# Design review: a minibinder against a Pirellulaceae regulator of ribonuclease activity B domain-containing protein

Target sequence, possibly a single domain of the protein: MFDPEAKAVTAQALKQIEADGSDLSKPIEMDFFVAVPSQEAGDQVADEARKIGFETSVEQDEESGEWTCYCTKTILATVDAVFDIEESLDDLADPFGGYSDGFGTFGNKDED

Starting binder, 94 residues: SKKKKSGGRLRVRVFLPKDVNIVVVEFKNKEPPKWYYKAINVDKEGFVDVRVPLRDDLEDVELKDLRVFLVDKNGKKTEVDKDEVKRKIKKKKR

Backbone model:
Amino acid sequence: MFDPEAKAVTAQALKQIEADGSDLSKPIEMDFFVAVPSQEAGDQVADEARKIGFETSVEQDEESGEWTCYCTKTILATVDAVFDIEESLDDLADPFGGYSDGFGTFGNKDED
Amino acid sequence: SKKKKSGGRLRVRVFLPKDVNIVVVEFKNKEPPKWYYKAINVDKEGFVDVRVPLRDDLEDVELKDLRVFLVDKNGKKTEVDKDEVKRKIKKKKR
């Protein structure tokens, strides 16, 4: 479950991305990670995430056996937007036994 | 892109001391030649594995291309010594 301290942590991660040269006033392609218990659960999360605008893929870590649904979308990466997406994906995944497990991005430092 | 990433995963293993809330992993891919940033929320001590997608087919990762930061409950960011970061590239078989 998300709490207010997690939002401050999201802000710090975005601050590092900006400090490294990304322009957060412009859209950034963001990957959001959803941990899922099975391929079937991952496919269900992927279907729901696509309905709200994400590109998705479901992959398994061969060594650990863990499944992840990758949800990718280009957004204006404000703290609120990132946190809200993580919370939305967590809620979306809950019926299938999944949960939001962080985010990643290349940023936009060297674009154009 | 026209298709999803196919280069595999970089697994980064790091030890989490007490009071760490976030792990940030930064890894420079060759194609595109950009740093990738991944942040995960953590609520435990001990070893954690962080998986980072690769967009190219690398056989090894040099430590200069990898940075790991721990963020504590006060927001203080500390870089993990490169000697303390264990990493392995997990490639998909053809």

The target site spans a sheet bearing Phe33 and Tyr70, a strand leading from Phe103 toward Phe106, a helix including Val9 through Asp20, and an acidic patch around Asp61. Nothing here has been tested at the bench: structures and binding outcomes alike are computed.

Each step alters the working design, the best so far. Substituted residues are the binder's, and the partners they touch are the target's.

## 1. Asn21→Glu and Lys90→Arg

Asn21 rests against target Val9, and Lys90 forms a salt bridge with Glu63. Predicted affinity hardly moves, and neither substitution is kept. Arg90 pairs with both Glu62 and Glu63, but Glu21 approaches target Glu5, so repulsion may cancel the added attraction.

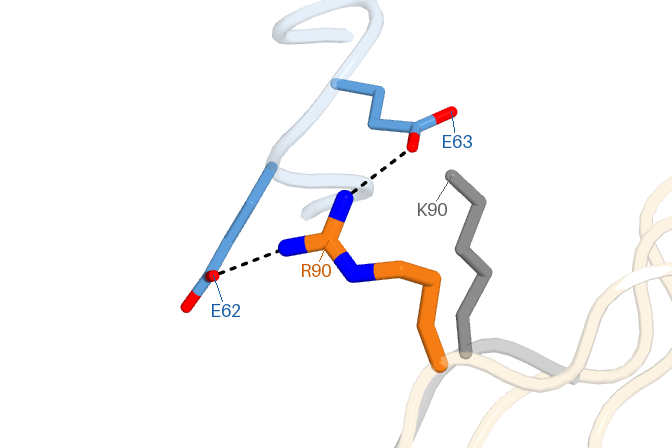
Lys90→Arg beside target Glu62 and Glu63, with the old side chain gray, the new one orange and target residues blue. Each close-up shows one of several predicted models, with close polar atoms joined by dashes; the text goes by what most predictions agree on, which may be fewer bonds.

## 2. Ile22→His and Trp35→Lys

Ile22 touches target Val9, while Trp35 grazes Thr105 and Phe106. The variant comes out level in the prediction and is set aside. His22 still meets Val9, and Lys35 pairs with Asp20, a gain perhaps offset by binder Tyr37 leaving target Phe106.

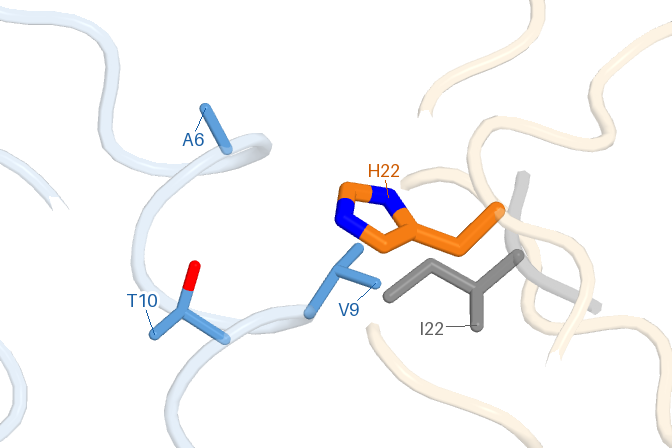
Ile22→His with target Ala6, Val9 and Thr10.

## 3. Trp35→Pro

Despite its bulk, Trp35 only brushes target Thr105 and Phe106. The proline variant is a better predicted binder and becomes the working design. Pro35 touches just as little, but the pose shifts: binder Ile22 moves from target Val9 to Gln12 and Ala13, and binder Arg11 pairs with Asp61. Proline probably acts indirectly, by reshaping its strand.

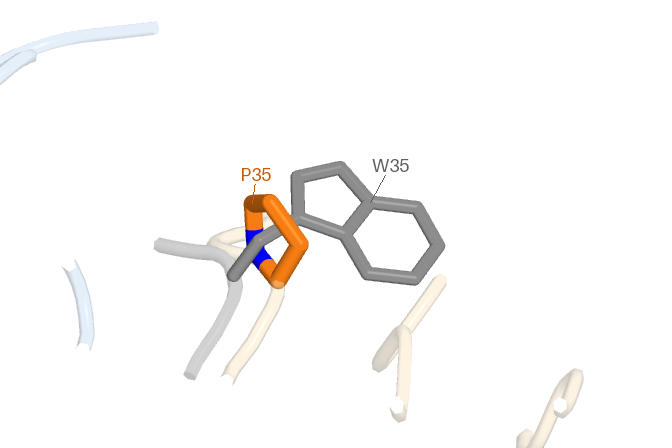
Trp35→Pro, with no target residue near enough to draw.

## 4. Arg11→Trp and Ile22→Lys

Arg11 pairs with target Asp61, and Ile22 lies against Gln12 and Ala13. Predicted affinity is far lower, and both are rejected. The binder cannot be placed reliably, so its contacts are unknown. Removing a salt bridge and pressing a charge against the helix are both plausible causes.

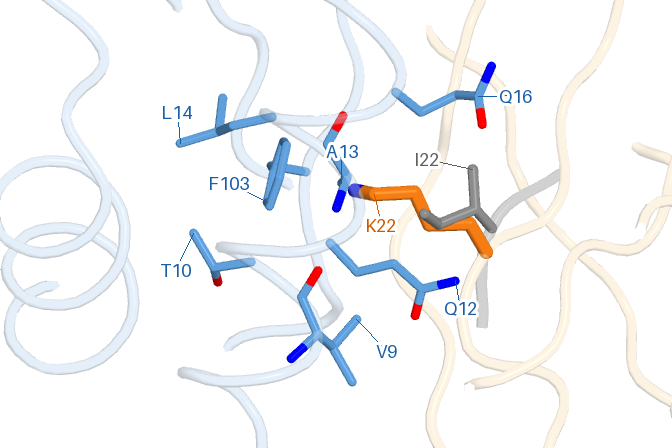
Ile22→Lys laid onto the earlier pose, near target Val9, Gln12, Ala13 and Phe103.

## 5. Arg9→Gly and Lys77→Leu

Arg9 contacts target Tyr70 and pairs with Glu59, while Lys77 just reaches Asp20. This step comes out behind in the prediction and is dropped. In a shifted pose, Leu77 meets Gln12 and Gly9 has no lasting partner. Lost arginine contacts, or a strand loosened by glycine, could explain it, though Leu77 may contribute.

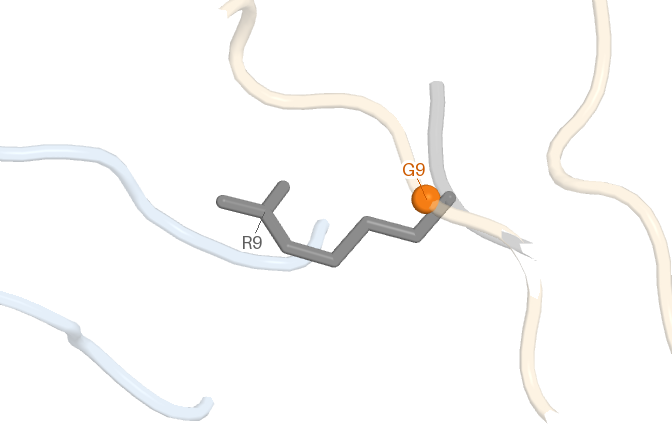
Arg9→Gly, with the old binder laid onto the new pose and no target residue near enough to draw.

## 6. Tyr36→Phe, Lys38→Leu and Arg51→Lys

Tyr36 covers target Gly104 to Phe106 and hydrogen-bonds to Asp31. Lys38 lies on Phe33, and Arg51 bonds with Asp61 and Thr68. Together the substitutions are predicted to stabilize the complex, and all are carried forward.

Phe36 keeps the packing without the hydrogen bond, Leu38 stays on Phe33, and Lys51 retains the Asp61 salt bridge while touching Tyr70. Nonpolar side chains plausibly suit this aromatic surface because they shed water more cheaply, but no single substitution can take the credit.

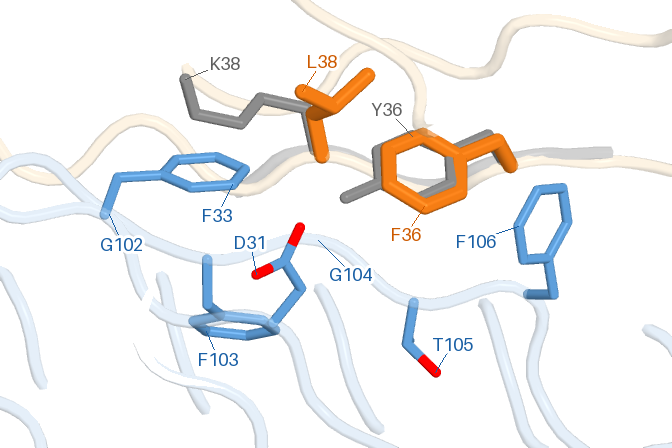
Tyr36→Phe and Lys38→Leu against target Asp31, Phe33 and Gly102 through Phe106.

## 7. Ala39→Leu and Val42→Gly

Ala39 shares a backbone hydrogen bond with target Phe103, and Val42 touches Tyr99. With predicted affinity about the same, the working design stands. Leu39 preserves the bond and reaches Val9, Thr10 and Ala13, while Gly42 loses contact, so the effects may balance.

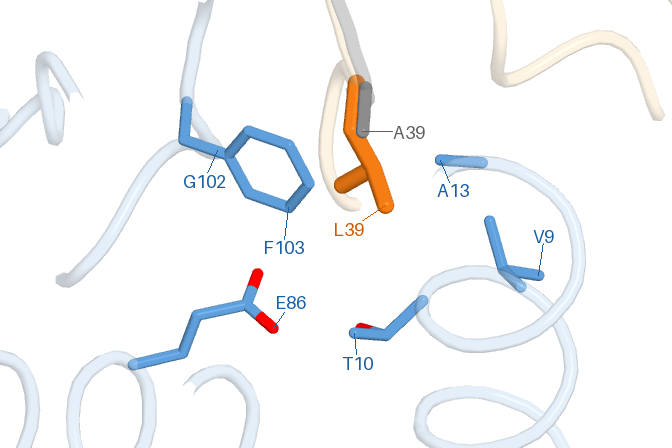
Ala39→Leu among target Val9, Thr10, Ala13 and Phe103.

## 8. Asn41→Tyr

Asn41, in a loop, touches target Ala6, Asp101 and Gly102 and hydrogen-bonds to Glu86. The result is a poorer predicted binder and is discarded. Tyr41 keeps a bond to Glu86, adds one to Thr10 and reaches Phe2 and Val9. These contacts do not explain the decline, though binder Val42 and Val52 lose packing elsewhere.

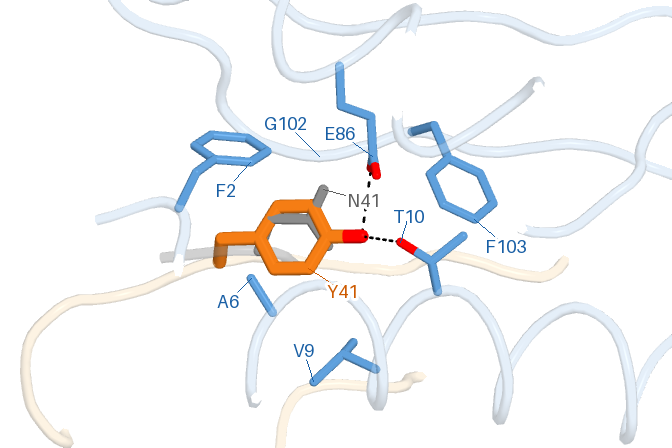
Asn41→Tyr among target Phe2, Val9, Thr10 and Glu86.

## 9. Pro53→Met

Pro53 skims target Asp31 and Phe106. The prediction is essentially a tie, so proline stays. Met53 settles against Asp31 and Tyr70, but binder Arg9 and Arg11 each lose a salt bridge, possibly erasing the benefit.

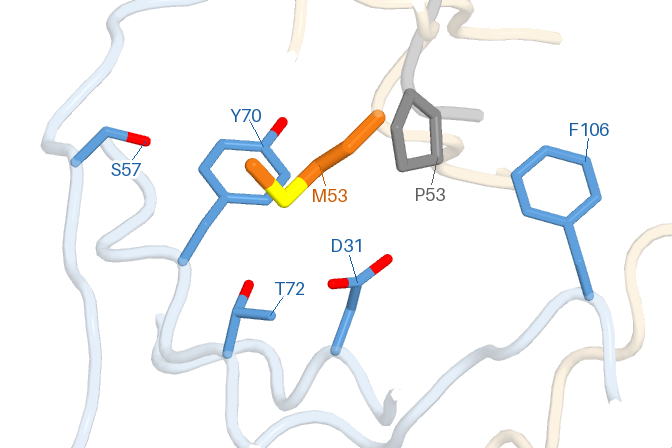
Pro53→Met near target Asp31, Tyr70 and Phe106.

## 10. Leu58→Ile

Leu58 reaches from a loop onto target Phe106. The substitution is predicted to destabilize the complex and is not kept. Ile58 scarcely meets the ring, and binder Val52 also loses it. Branching nearer the backbone probably fits this spot less well.

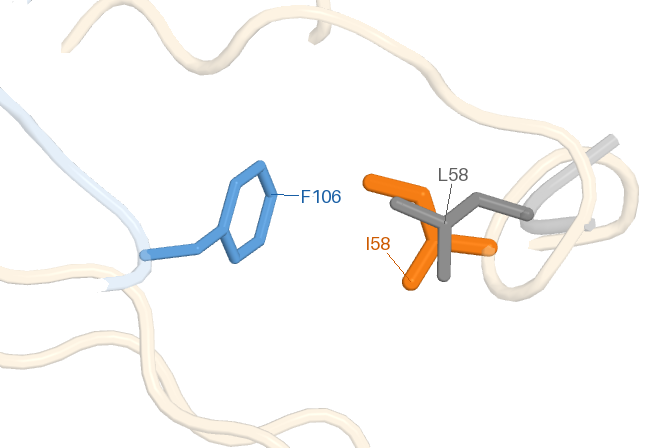
Leu58→Ile beside target Phe106.

## 11. Val24→Ile and Ala39→Pro

Val24 has no regular partner, while Ala39 bonds to the backbone of target Phe103. Predicted affinity is little changed, and neither is adopted. Ile24 only brushes Gln16. Pro39, lacking an amide hydrogen, gives up the backbone bond, but new packing against Ala13 may compensate.

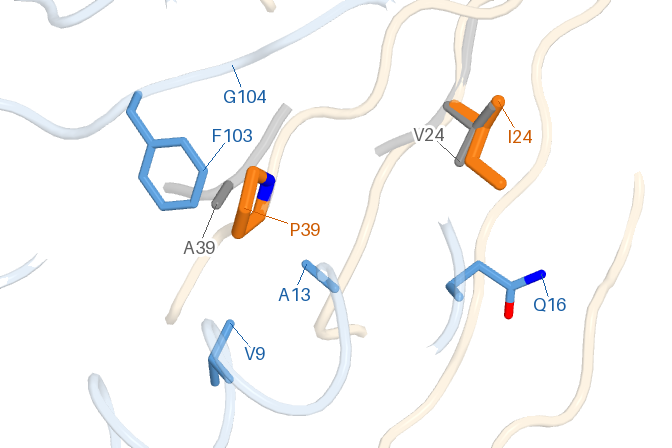
Ala39→Pro and Val24→Ile near target Ala13, Gln16 and Phe103.

## 12. Pro32→Arg, Asp72→Gln and Lys77→Leu

Pro32 grazes target Asp110, Asp72 makes a backbone hydrogen bond to Gln12, and Lys77 now pairs with Asp20. The variant falls far behind in the prediction and is rejected. No dependable pose emerges to show why. Leu77 also features in step 5, which casts suspicion on it without isolating it.

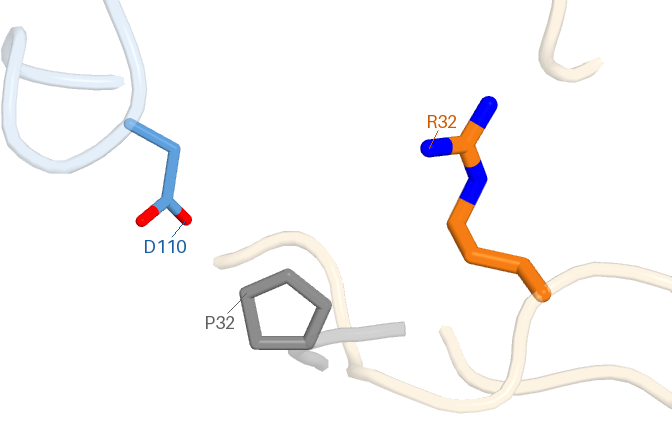
Pro32→Arg laid onto the earlier pose, beside target Asp110.

## 13. Lys51→Asn and Lys88→Asn

These lysines pair with target Asp61 and Glu63, respectively. The variant is a comparable predicted binder, and the working design is retained. Both salt bridges vanish, but binder Lys90 takes up Glu63, suggesting that neighboring positive charges can cover for one another.

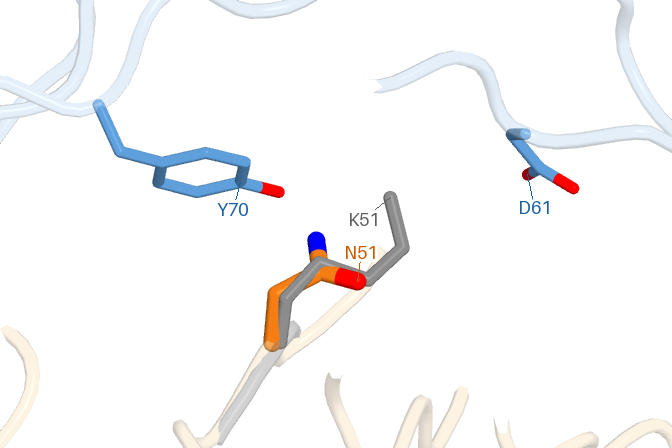
Lys51→Asn with target Asp61 and Tyr70.

## 14. Arg11→Glu and Pro35→Ala

Arg11 pairs with target Asp61 and Glu63, while Pro35 lightly touches Thr105 and Phe106. The prediction shows no clear change, so neither is kept. Ala35 sits much as proline does, and Glu11 faces the like charge of Asp61. The contacts leave this tolerance unexplained.

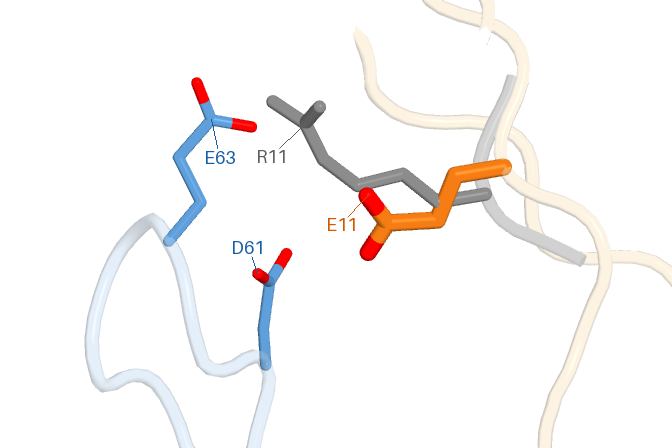
Arg11→Glu with target Asp61 and Glu63.

## 15. Ala39→Met and Asp49→Leu

Ala39 lies against target Phe103, and Asp49 sits near the similarly charged Asp61. Predicted affinity is lower, and the pair is dropped. Met39 keeps the backbone bond and adds Val9 and Ala13. Leu49 presses on Asp61, while binder Arg11 and Lys51 each lose a salt bridge. Covering a carboxylate with leucine may be costly, although methionine could share the blame.

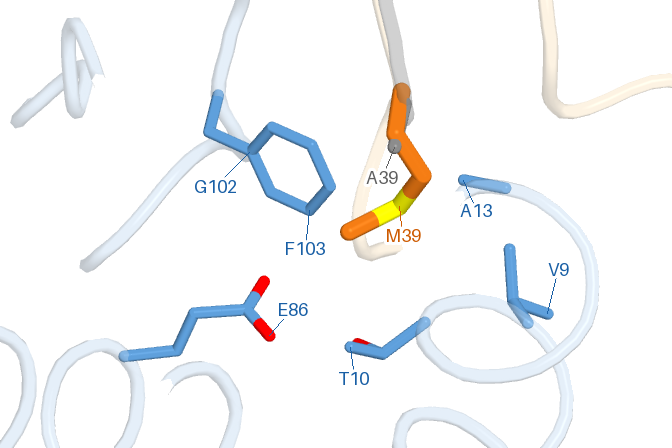
Ala39→Met near target Val9, Ala13 and Phe103.

## 16. Lys34→Ile and Val71→Thr

Lys34 rests on target Phe106, and Val71 skims Gln12 and Gln16. This step comes out ahead in the prediction, and both join the working design. Ile34 offers Phe106 a wholly nonpolar surface, while Thr71, similar in shape to valine, hydrogen-bonds to Gln16. Either or both could account for the gain.

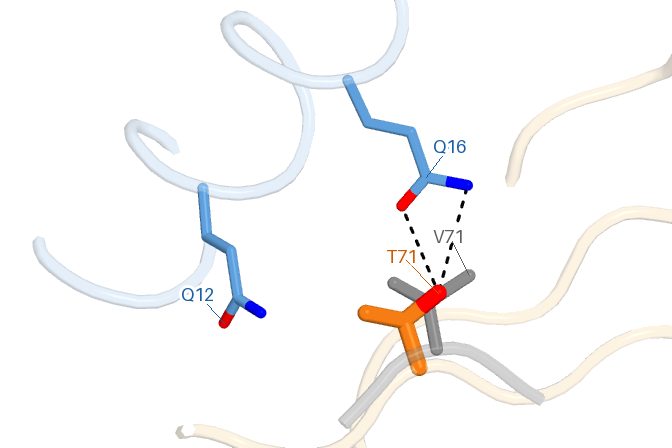
Val71→Thr beside target Gln12 and Gln16.

## 17. Ala39→Pro and Asp43→Lys

Ala39 bonds to target Phe103, whereas loop residue Asp43 has no consistent contact. Predicted affinity holds roughly steady, and neither is taken forward. Pro39 again trades the backbone bond for Ala13 packing. Lys43 pairs with Asp3 and Glu5, in salt bridges perhaps too exposed to add much.

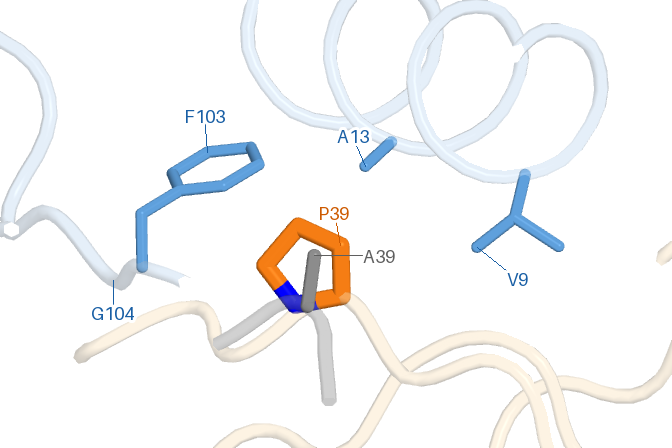
Ala39→Pro with target Val9, Ala13, Phe103 and Gly104.

## 18. Leu38→Ala and Leu58→Ala

The leucines cover target Phe33 and Phe106, respectively. Shortening both gives a poorer predicted binder, so they stay. Neither alanine reaches its ring, making lost hydrophobic packing the likely cause, though the two shares cannot be separated.

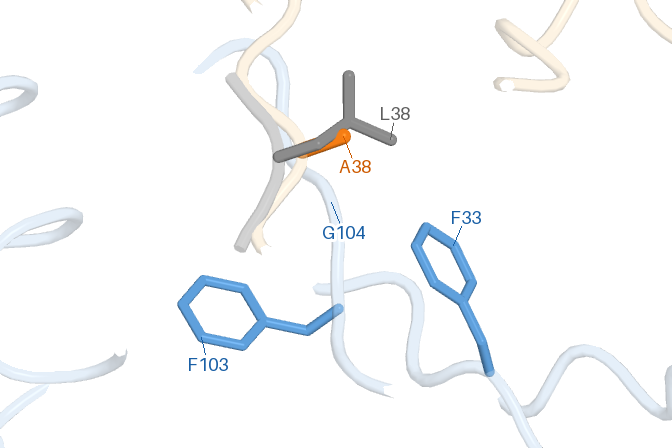
Leu38→Ala near target Phe33, Phe103 and Gly104.

## 19. Phe36→Tyr, Leu38→Ala and Asn41→Lys

Phe36 covers target Gly104 to Phe106, Leu38 meets Phe33, and Asn41 now only brushes Ser100, Asp101 and nearby residues. The combination is predicted to destabilize the complex greatly and is rejected. The pose shifts, with Tyr36 bonding to Asp31, Lys41 bonding to Ser100 and Asp101, and Ala38 hardly reaching Phe33. The new hydrogen bonds apparently cannot replace the lost packing, but any of the three substitutions may contribute.

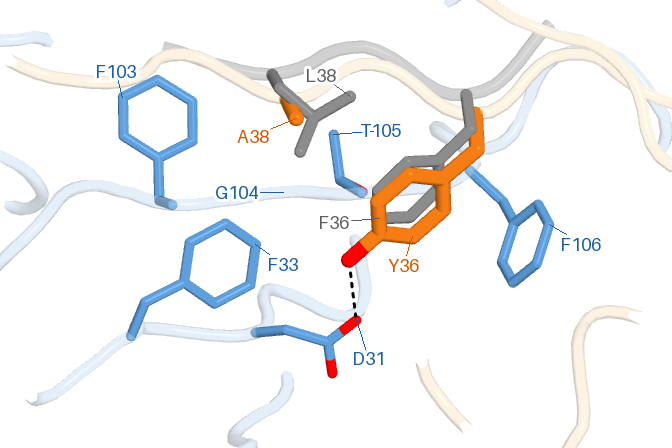
Phe36→Tyr and Leu38→Ala against target Asp31, Phe33 and Phe103 through Phe106.

## The final design and what the target wants

The best design overall comes from step 16: SKKKKSGGRLRVRVFLPKDVNIVVVEFKNKEPPIPFYLAINVDKEGFVDVKVPLRDDLEDVELKDLRVFLTDKNGKKTEVDKDEVKRKIKKKKR

It carries Lys34→Ile, Trp35→Pro, Tyr36→Phe, Lys38→Leu, Arg51→Lys and Val71→Thr. It is a far better predicted binder than the start, with a confidently modelled interface.

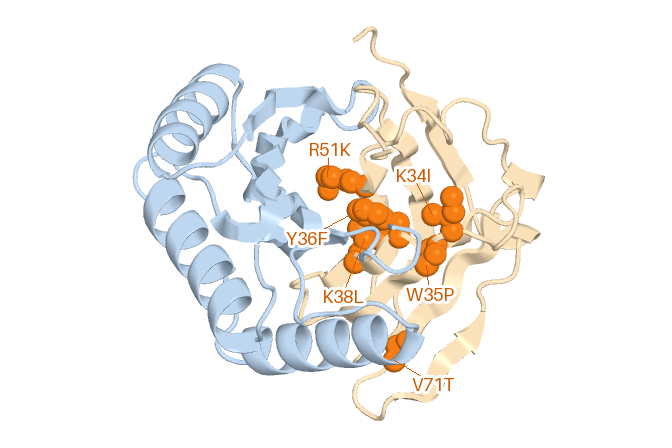
The final complex, with the target pale blue, the binder pale orange and side chains that differ from the start as orange spheres.

The predictions favor a binder strand paired with the target's, with backbone bonds from binder Tyr37 to target Thr105 and from binder Ala39 to target Phe103. Around it they favor nonpolar cover: binder Ile34, Phe36 and Leu58 on target Phe106, and binder Leu38 on target Phe33. At binder position 35 proline is preferred to tryptophan, though alanine may also serve.

Along the target helix, the favored design uses binder Ile22 for packing, with hydrogen bonds from binder Tyr37 to Asp20 and from binder Thr71 to Gln16. Basic residues complement the acidic patch, yet those at binder positions 11, 51 and 88 appear replaceable. Position 39 also accepts leucine or proline in the combinations tried.

The predictions disfavor isoleucine at binder position 58, tyrosine at 41, and the combinations that shorten Leu38, put lysine at 22, or remove Arg9 or Lys77. Overall, they reward a close fit on the target's aromatic rings more consistently than extra salt bridges.